Scientist: The target is PepK, from Sulfolobaceae: MEKGLESIIKKALLEILEIYFGNSKTEKDFDKIYEDVKDSFGYARLDNIRKQLGMTEEQFYGRFREHIMKNYELIQGGQEGMILHGVLYGIIKKR

The starting design is an antibody Fv: VH: QVQLQQSGADLVRPGASVKLSCTASGFTFTNYALHWVKQRPEQGLEWIGRIQPGNGNTKYAPKFQDKATLTADTSSNTAYLQLSSLTSEDTAVYYCGRPGGVDSWGQGTTLTVSS VL: DIVMTQSQKLMSTSVGDRVSITCKASQIVDIFLAWYQQKPGQSPKPLIYLASKRLTGVPDRFTGSGSGTDFTLTINNVQSDDLADYFCLQEYSSTVTFGAGTKLELK

Predicted starting complex, target first:
């Protein structure tokens, strides 16, 4: 019983920490990393941006989905990304 | 019309340094990375590095990290490749290039390192 | 560094033929693979990016295919104007590396 309550509290604290760290990175931070990692044709991997920001998948896509959809072209591909209508979009280029 | 105009051919002695230039016109210089590539007749193409003129950020291939220095002057729309401690291995044609589009590369600069 | 291998250095062909030039990466590069053409006395010119997308002005007889580690540039209905050196390169990693090139010549 004591371990069940401890597990619930630990889960809640981890969720709060994940929200906090996700909110500490800004759209400016995202765009700066994009400019650094994009290829010579303007294409960047979302997993590379996420890892350079030091964020988990949940933090990154939760934090930046709207920013990505608004400001970037989505390209099918990659090992990780946003799933839209069953298609994986893991590559972006600035509009 | 996008253009990258490179400095003329140069002949230098071993041990010297040289600074090659690449002047941009027809586009916003600060919006695009500029890449530098070395080509020797039987060695093919080697990526030296790239610079982002808008923020000055550079990346280098490991082989060139102690050989090359990339800079840019936004007031003259000119990027520079400086090569130090020249040897005969530095004899090559050097290209600067902007990503995308047809003819996004300069005409090349021939560097000859000879006694 | 990621090594890009073009196993054929020289390919002889005839006008009208189909030619396939291959490129293999030493590590996964996803689709971050480009093909460049260089004609004698000229600077390199990009043809294909993201493994399969043609740059503007590139004839549709040039097609790129592959992902991961194995890539192919196919030239259908070869023209004399297509005689050149062809290089693959990767931009998946923080550094760019080129294949050694494949020279296409007429029989």
């Amino acid at each position: 019983m004591e371990k069940g309550l401890e597990s619930i509290i630990k889960k809640a604290l981890l969720e709060i920490l994940e929200i906090y760290f996700g909110n500490s990175k800004t759209e400016k931070d995202f765009d700066k990393i994009y400019e650094d990692v994009k290829d010579s044709f303007g294409y960047a991997r979302l997993d590379n941006i996420r890892k350079q920001l030091g964020m988990t998948e949940e933090q990154f896509y939760g934090r930046f989905r709207e920013h990505i959809m608004k400001n970037y072209e989505l390209i099918q591909g990659g090992q990780e990304g946003m799933i839209l209508h069953g298609v994986l979009y893991g590559i972006i280029k600035k509009r | 019309q996008v253009q990258l105009q490179q400095s003329g051919a140069d002949l230098v002695r071993p041990g010297a340094s040289v600074k090659l230039s690449c002047t941009a016109s027809g586009f916003t210089f600060t919006n695009y990375a500029l890449h530098w590539v070395k080509q020797r007749p039987e060695q093919g193409l080697e990526w030296i590095g790239r610079i982002q003129p808008g923020n000055g950020n550079t990346k280098y291939a490991p082989k060139f990290q102690d050989k090359a220095t990339l800079t840019a002057d936004t007031s003259s729309n000119t990027a520079y490749l400086q090569l130090s401690s020249l040897t005969s291995e530095d004899t090559a044609v050097y290209y600067c290039g902007r990503p995308g589009g047809v003819d996004s590369w300069g005409q090349g600069t021939t560097l000859t390192v000879s006694s | 560094d990621i090594v890009m291998t073009q196993s054929q250095k020289l390919m002889s062909t005839s006008v009208g033929d189909r030619v396939s030039i291959t490129c293999k990466a030493s590590q996964i590069v996803d689709i971050f693979l480009a093909w460049y053409q260089q004609k004698p006395g000229q600077s390199p010119k990009p043809l294909i990016y993201l493994a399969s997308k043609r740059l503007t002005g590139v004839p549709d007889r040039f097609t790129g295919s592959g992902s991961g580690t194995d890539f192919t540039l196919t030239i259908n209905n070869v023209q004399s104007d297509d005689l050149a050196d062809y290089f693959c390169l990767q931009e998946y990693s923080s550094t760019v590396t080129f294949g050694a090139g494949t020279k296409l010549e007429l029989k």

How does it sit?

Colleague: The structures and outcomes here are all computed, and only experiments could confirm them. Numbering runs sequentially along each chain. Heavy-chain CDR-H2 hydrogen-bonds to the target's Glu35 and Asp36, with Arg50 and Lys59 forming salt bridges to Asp36. Light-chain Ala34, Pro46, Tyr49 and Leu55 surround target Phe41, and light-chain Glu91 hydrogen-bonds to target Ser40, close to the similarly charged Asp39. Light-chain Phe32 and Tyr92 lie against the strand carrying target Arg45.

Scientist: Each step is compared with the incumbent, the best design so far. What about heavy-chain K59Y/P99V? Lys59 pairs with target Asp36, and Pro99 rests against target Ser40.

Colleague: It ranks worse. Val99 reaches target Phe41 as well as Ser40, but Tyr59 only grazes Asp36, and heavy-chain Arg50 loses its salt bridge too. The added nonpolar contact probably cannot repay the lost charge pairing.

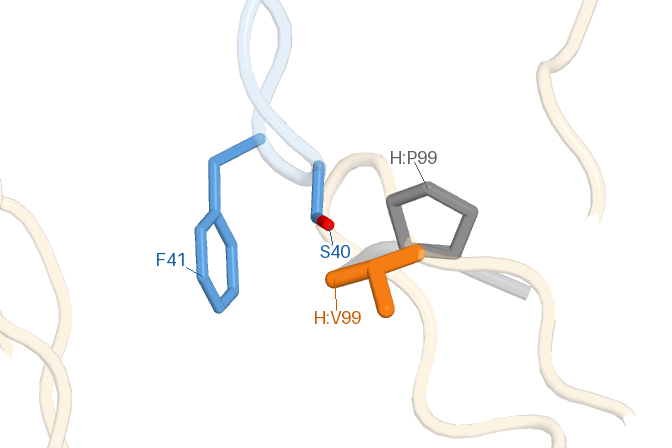
Heavy-chain P99V beside target Ser40 and Phe41, with the old side chain gray, the new one orange and target residues blue. These views use one predicted model apiece and draw its polar contacts as dashes; only those that persist from model to model count as bonds in the text.

Scientist: And heavy-chain Q52N/G100W? Gln52 hydrogen-bonds to the target's Glu35 backbone, while Gly100 brushes target Ser40 and Phe41.

Colleague: Predicted affinity decreases. Trp100 lies against Ser40 and Phe41, but the shorter Asn52 loses the hydrogen bond, and both salt bridges to target Asp36 disappear. Shorter reach or added bulk could be responsible.

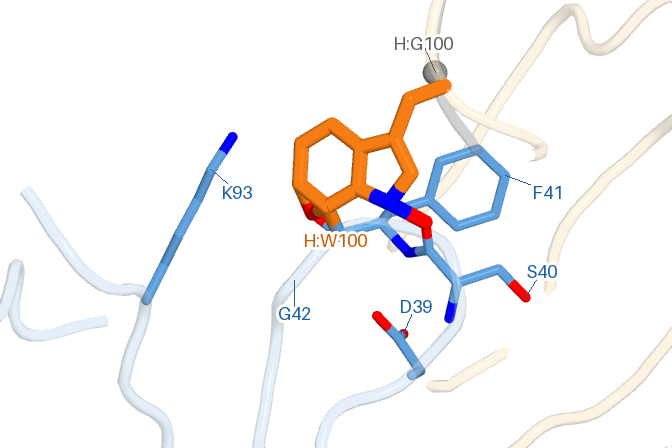
Heavy-chain G100W near target Ser40 and Phe41.

Scientist: What of light-chain F32I/Y92T? Phe32 touches target Asp39, Tyr43, Ala44, Arg45 and Ile91. Tyr92 lies along target Arg45 and hydrogen-bonds to it through its own backbone.

Colleague: That comes out far behind in the prediction. Ile32 misses Ala44, and Thr92 only skims Arg45, without the hydrogen bond. Small branched side chains seem unable to cover this surface as the rings do.

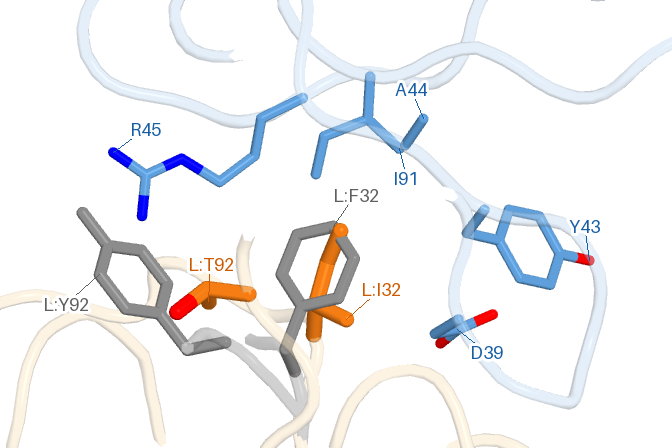
Light-chain F32I/Y92T near target Tyr43, Ala44 and Arg45.

Scientist: Suppose heavy-chain K59Y joins light-chain Y49L. Lys59 pairs with target Asp36, and framework Tyr49 meets target Phe41 and Tyr43.

Colleague: This ranks far worse, and the complex cannot be modelled reliably. Removing a charge pair and an aromatic contact together may be too much.

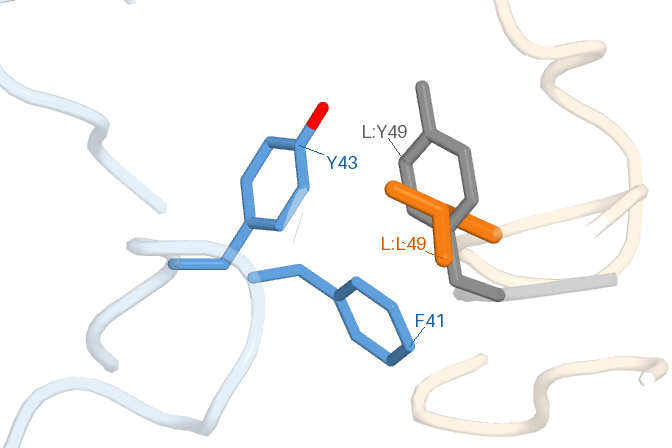
Light-chain Y49L beside target Phe41 and Tyr43.

Scientist: How about light-chain F32R/Y92V, replacing both rings that meet target Arg45?

Colleague: It is predicted to be very harmful, and the binding position is uncertain. Arg32 would bring positive charge to a partly nonpolar patch beside Arg45, a plausible problem, though Val92 may also contribute.

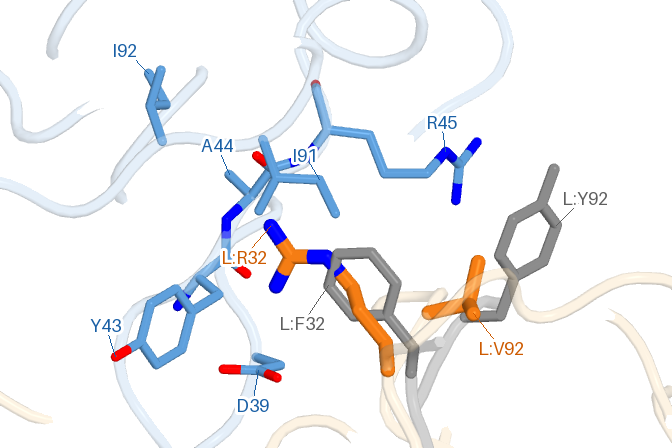
Light-chain F32R/Y92V laid onto the earlier design's pose, near target Tyr43, Arg45 and Ile91.

Scientist: And light-chain F32L/L50D? Both original residues touch target Tyr43.

Colleague: Predicted affinity decreases sharply, with no dependable arrangement to inspect. Leucine lacks the flat ring, and aspartate puts charge where a hydrophobic contact was, so either could hurt.

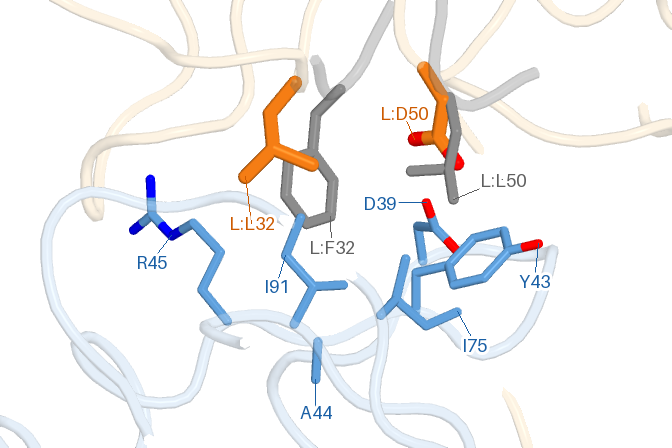
Light-chain F32L/L50D near target Tyr43 and Ile91.

Scientist: Take light-chain I31K/Y49V. Ile31 leans against target Ile91, and Tyr49 against target Phe41 and Tyr43.

Colleague: The pair comes out behind in the prediction. Lys31 trades Ile91 for a hydrogen bond to the target's Gln76 backbone. Val49 keeps its partners, while heavy-chain Lys59 loses its salt bridge. The new bond may not compensate for reduced hydrophobic coverage.

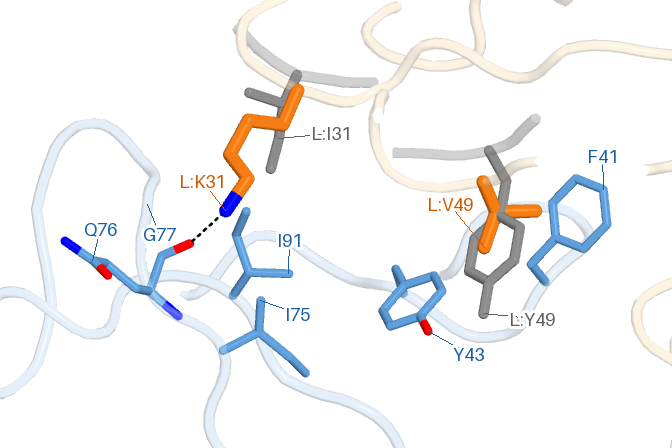
Light-chain I31K/Y49V near target Phe41, Tyr43, Gln76 and Ile91.

Scientist: What happens with light-chain I31F/Y92S, where the originals meet target Ile91 and Arg45 respectively?

Colleague: It ranks much worse, and the model settles on no trustworthy placement. Serine may leave Arg45 uncovered, or phenylalanine may crowd Ile91.

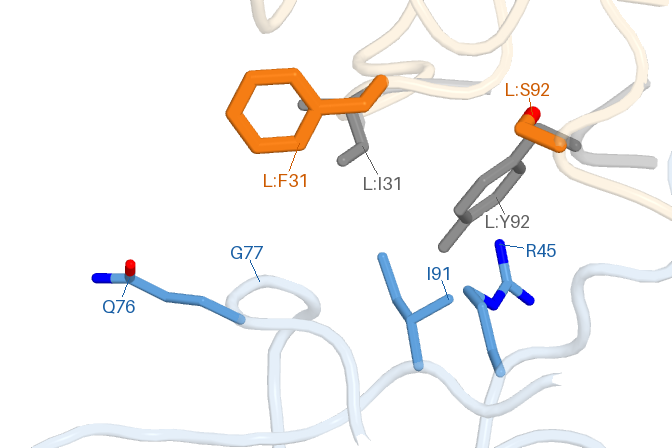
Light-chain I31F/Y92S near target Arg45 and Ile91.

Scientist: Consider heavy-chain Q52M with light-chain F32W. Gln52 bonds to target Glu35, and Phe32 spans the patch around target Ala44.

Colleague: Together they are predicted to be very harmful, leaving the docking unresolved. Methionine's side chain cannot donate glutamine's hydrogen bond, and tryptophan may be too large for the patch.

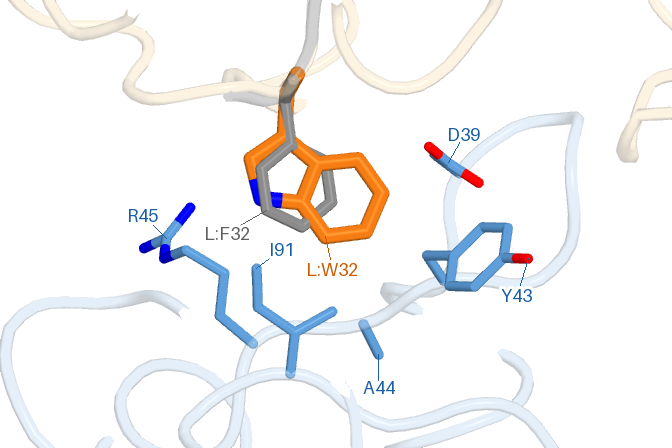
Light-chain F32W laid onto the earlier design's pose, near target Tyr43, Ala44 and Arg45.

Scientist: And heavy-chain G100K with light-chain F32H? Gly100 just reaches target Ser40 and Phe41, while Phe32 covers that same Ala44 patch.

Colleague: That falls far behind in the prediction, without a credible bound structure. Histidine keeps a ring but is smaller and more polar, and lysine may be hard to accommodate at position 100.

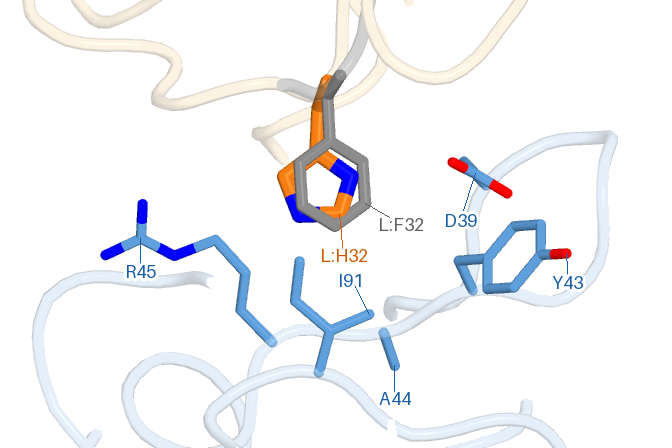
Light-chain F32H near target Tyr43, Ala44 and Arg45.

Scientist: What about heavy-chain Q52N with light-chain Y92S? The originals hydrogen-bond to target Glu35 and Arg45 respectively.

Colleague: Predicted affinity decreases steeply, and the contacts cannot be read reliably. Both substitutions shorten side chains, perhaps loosening the two chains' hold at once.

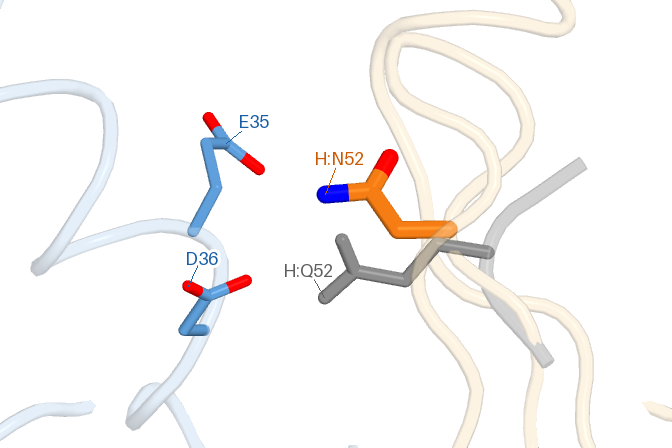
Heavy-chain Q52N beside target Glu35 and Asp36.

Scientist: How does heavy-chain K59E with light-chain L55M fare? Lys59 pairs with target Asp36, and Leu55 touches target Phe41.

Colleague: It is predicted to be harmless, ranking about level, so the incumbent stays. Met55 maintains the Phe41 contact. Glu59 makes no lasting contact, and heavy-chain Arg50 lets go of Asp36. The contacts don't explain the tie, which cautions against blaming earlier losses on those salt bridges alone.

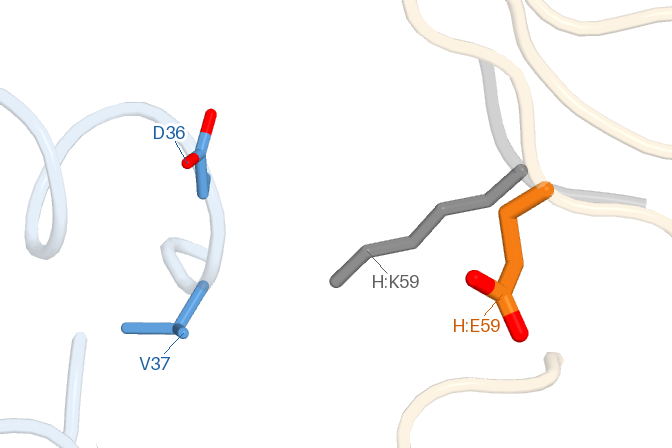
Heavy-chain K59E near target Asp36 and Val37.

Scientist: And heavy-chain N31D/Q52K? Asn31 has no regular partner on the target, and Gln52 bonds to the target's Glu35 backbone.

Colleague: This ranks better and becomes the incumbent. Lys52 keeps that bond and Asp31 stays free, although heavy-chain His35 leaves target Ser40 and Lys59 loses its hydrogen bond to the target's Asp36 backbone. A long, positive side chain plausibly suits this acidic spot, but its effect isn't separated from Asp31's.

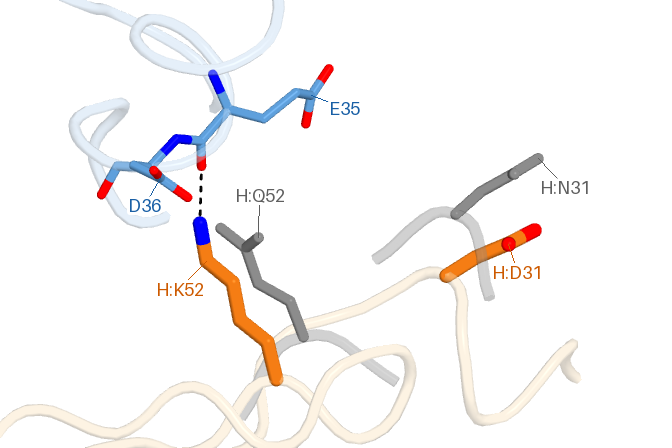
Heavy-chain N31D/Q52K with target Glu35 and Asp36.

Scientist: On that design, what about heavy-chain G101L with light-chain V96R? Neither original residue consistently touches the target.

Colleague: Predicted affinity increases, and both substitutions carry forward. Leu101 shows no persistent contact here, while Arg96 lightly touches target Lys38 and Asp39. Its charge might ease the repulsion between Asp39 and light-chain Glu91, but such faint contacts explain little.

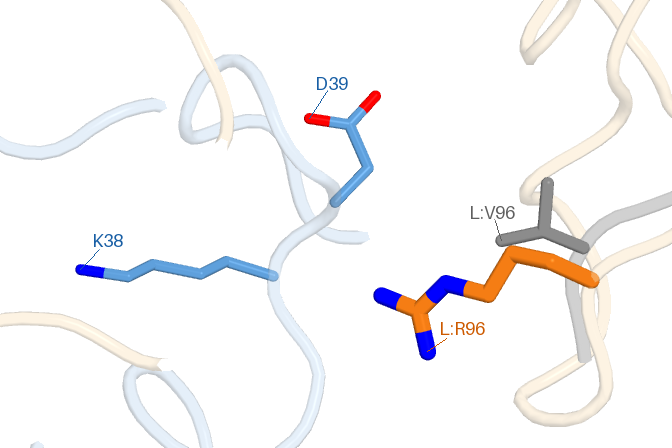
Light-chain V96R near target Lys38 and Asp39.

Scientist: What about adding heavy-chain N57K and light-chain I31L? Asn57 grazes target Asp36, and Ile31 meets target Ile91.

Colleague: The combination comes out ahead in the prediction and becomes the incumbent. Lys57 still only grazes Asp36, and Leu31 retains Ile91. Extra positive charge near the acid or a better hydrophobic fit could be responsible.

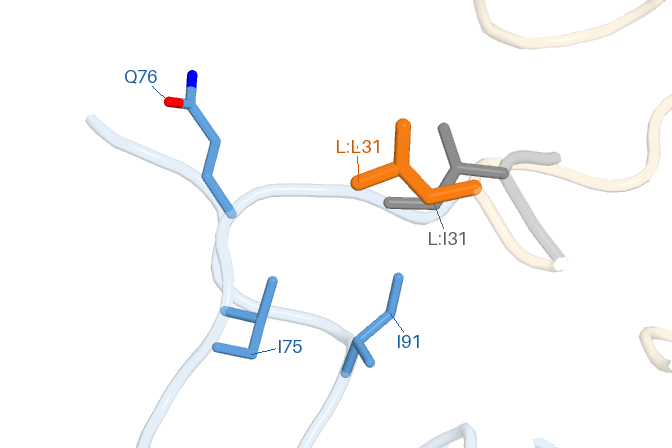
Light-chain I31L near target Ile75, Gln76 and Ile91.

Scientist: And light-chain Y49M/Y92R? Tyr49 contacts target Phe41 and Tyr43, and Tyr92 lies along target Arg45.

Colleague: It ranks far worse. Met49 and Arg92 keep those partners, but Arg92 sets positive charge against Arg45, likely a penalty. Heavy-chain Leu101, which rests against Phe41 in the incumbent, also loses that contact.

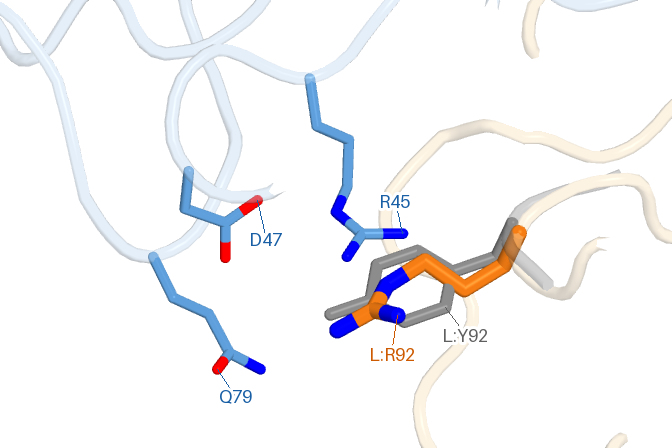
Light-chain Y92R near target Arg45, Asp47 and Gln79.

Scientist: What of heavy-chain L101I with light-chain F32Y? Leu101 touches target Phe41, and Phe32 covers the patch around target Ala44.

Colleague: These are predicted to be very harmful. Ile101 only brushes target Ser40, Phe41 and Lys93, and Tyr32 misses Ala44. Shifted branching and an added hydroxyl are modest changes, which suggests a close fit at one or both sites.

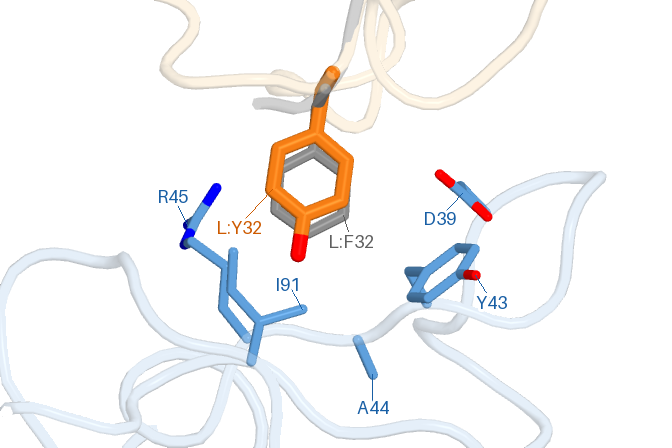
Light-chain F32Y near target Tyr43, Ala44 and Arg45.

Scientist: Which design is best overall?

Colleague: The one carrying heavy-chain N31D/Q52K/N57K/G101L and light-chain I31L/V96R: VH: QVQLQQSGADLVRPGASVKLSCTASGFTFTDYALHWVKQRPEQGLEWIGRIKPGNGKTKYAPKFQDKATLTADTSSNTAYLQLSSLTSEDTAVYYCGRPGLVDSWGQGTTLTVSS VL: DIVMTQSQKLMSTSVGDRVSITCKASQIVDLFLAWYQQKPGQSPKPLIYLASKRLTGVPDRFTGSGSGTDFTLTINNVQSDDLADYFCLQEYSSTRTFGAGTKLELK

It ranks far better than the start, with a confidently predicted interface. Heavy-chain Lys52 now hydrogen-bonds to the backbone of target Glu35 and Asp36, and joins Arg50 in forming salt bridges to Asp36.

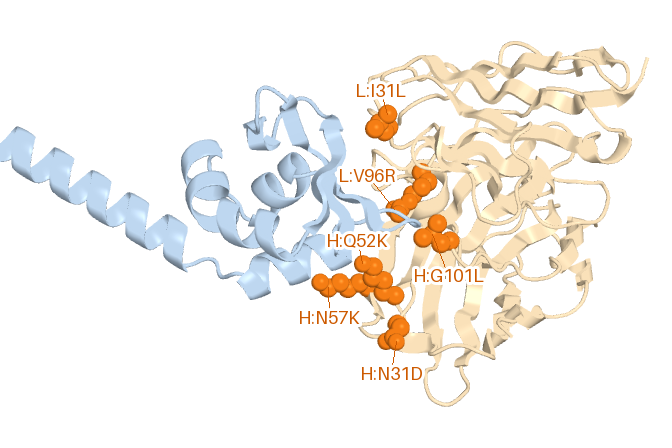
The whole final complex, with the target pale blue, the binder pale orange and side chains that differ from the start as orange spheres.

Scientist: So what does this target want from a binder?

Colleague: The predictions favor positive side chains facing target Glu35 and Asp36, notably heavy-chain Arg50 and Lys52, while position 59 appears less essential. They favor a hydrophobic surround for target Phe41 and Tyr43, including heavy-chain Leu101 and light-chain Tyr49, Leu50 and Leu55, although methionine seems tolerated at 55. Light-chain Leu31 suits target Ile91, and light-chain Glu91 supplies hydrogen bonds to target Ser40.

Above all, they favor keeping light-chain Phe32 and Tyr92, since every variant replacing either ranks far worse, even with another aromatic at 32. They discourage shrinking light-chain Tyr49, adding bulk at heavy-chain Gly100 and placing positive charge beside target Arg45. Because substitutions always come in pairs, each preference for a single position remains an inference.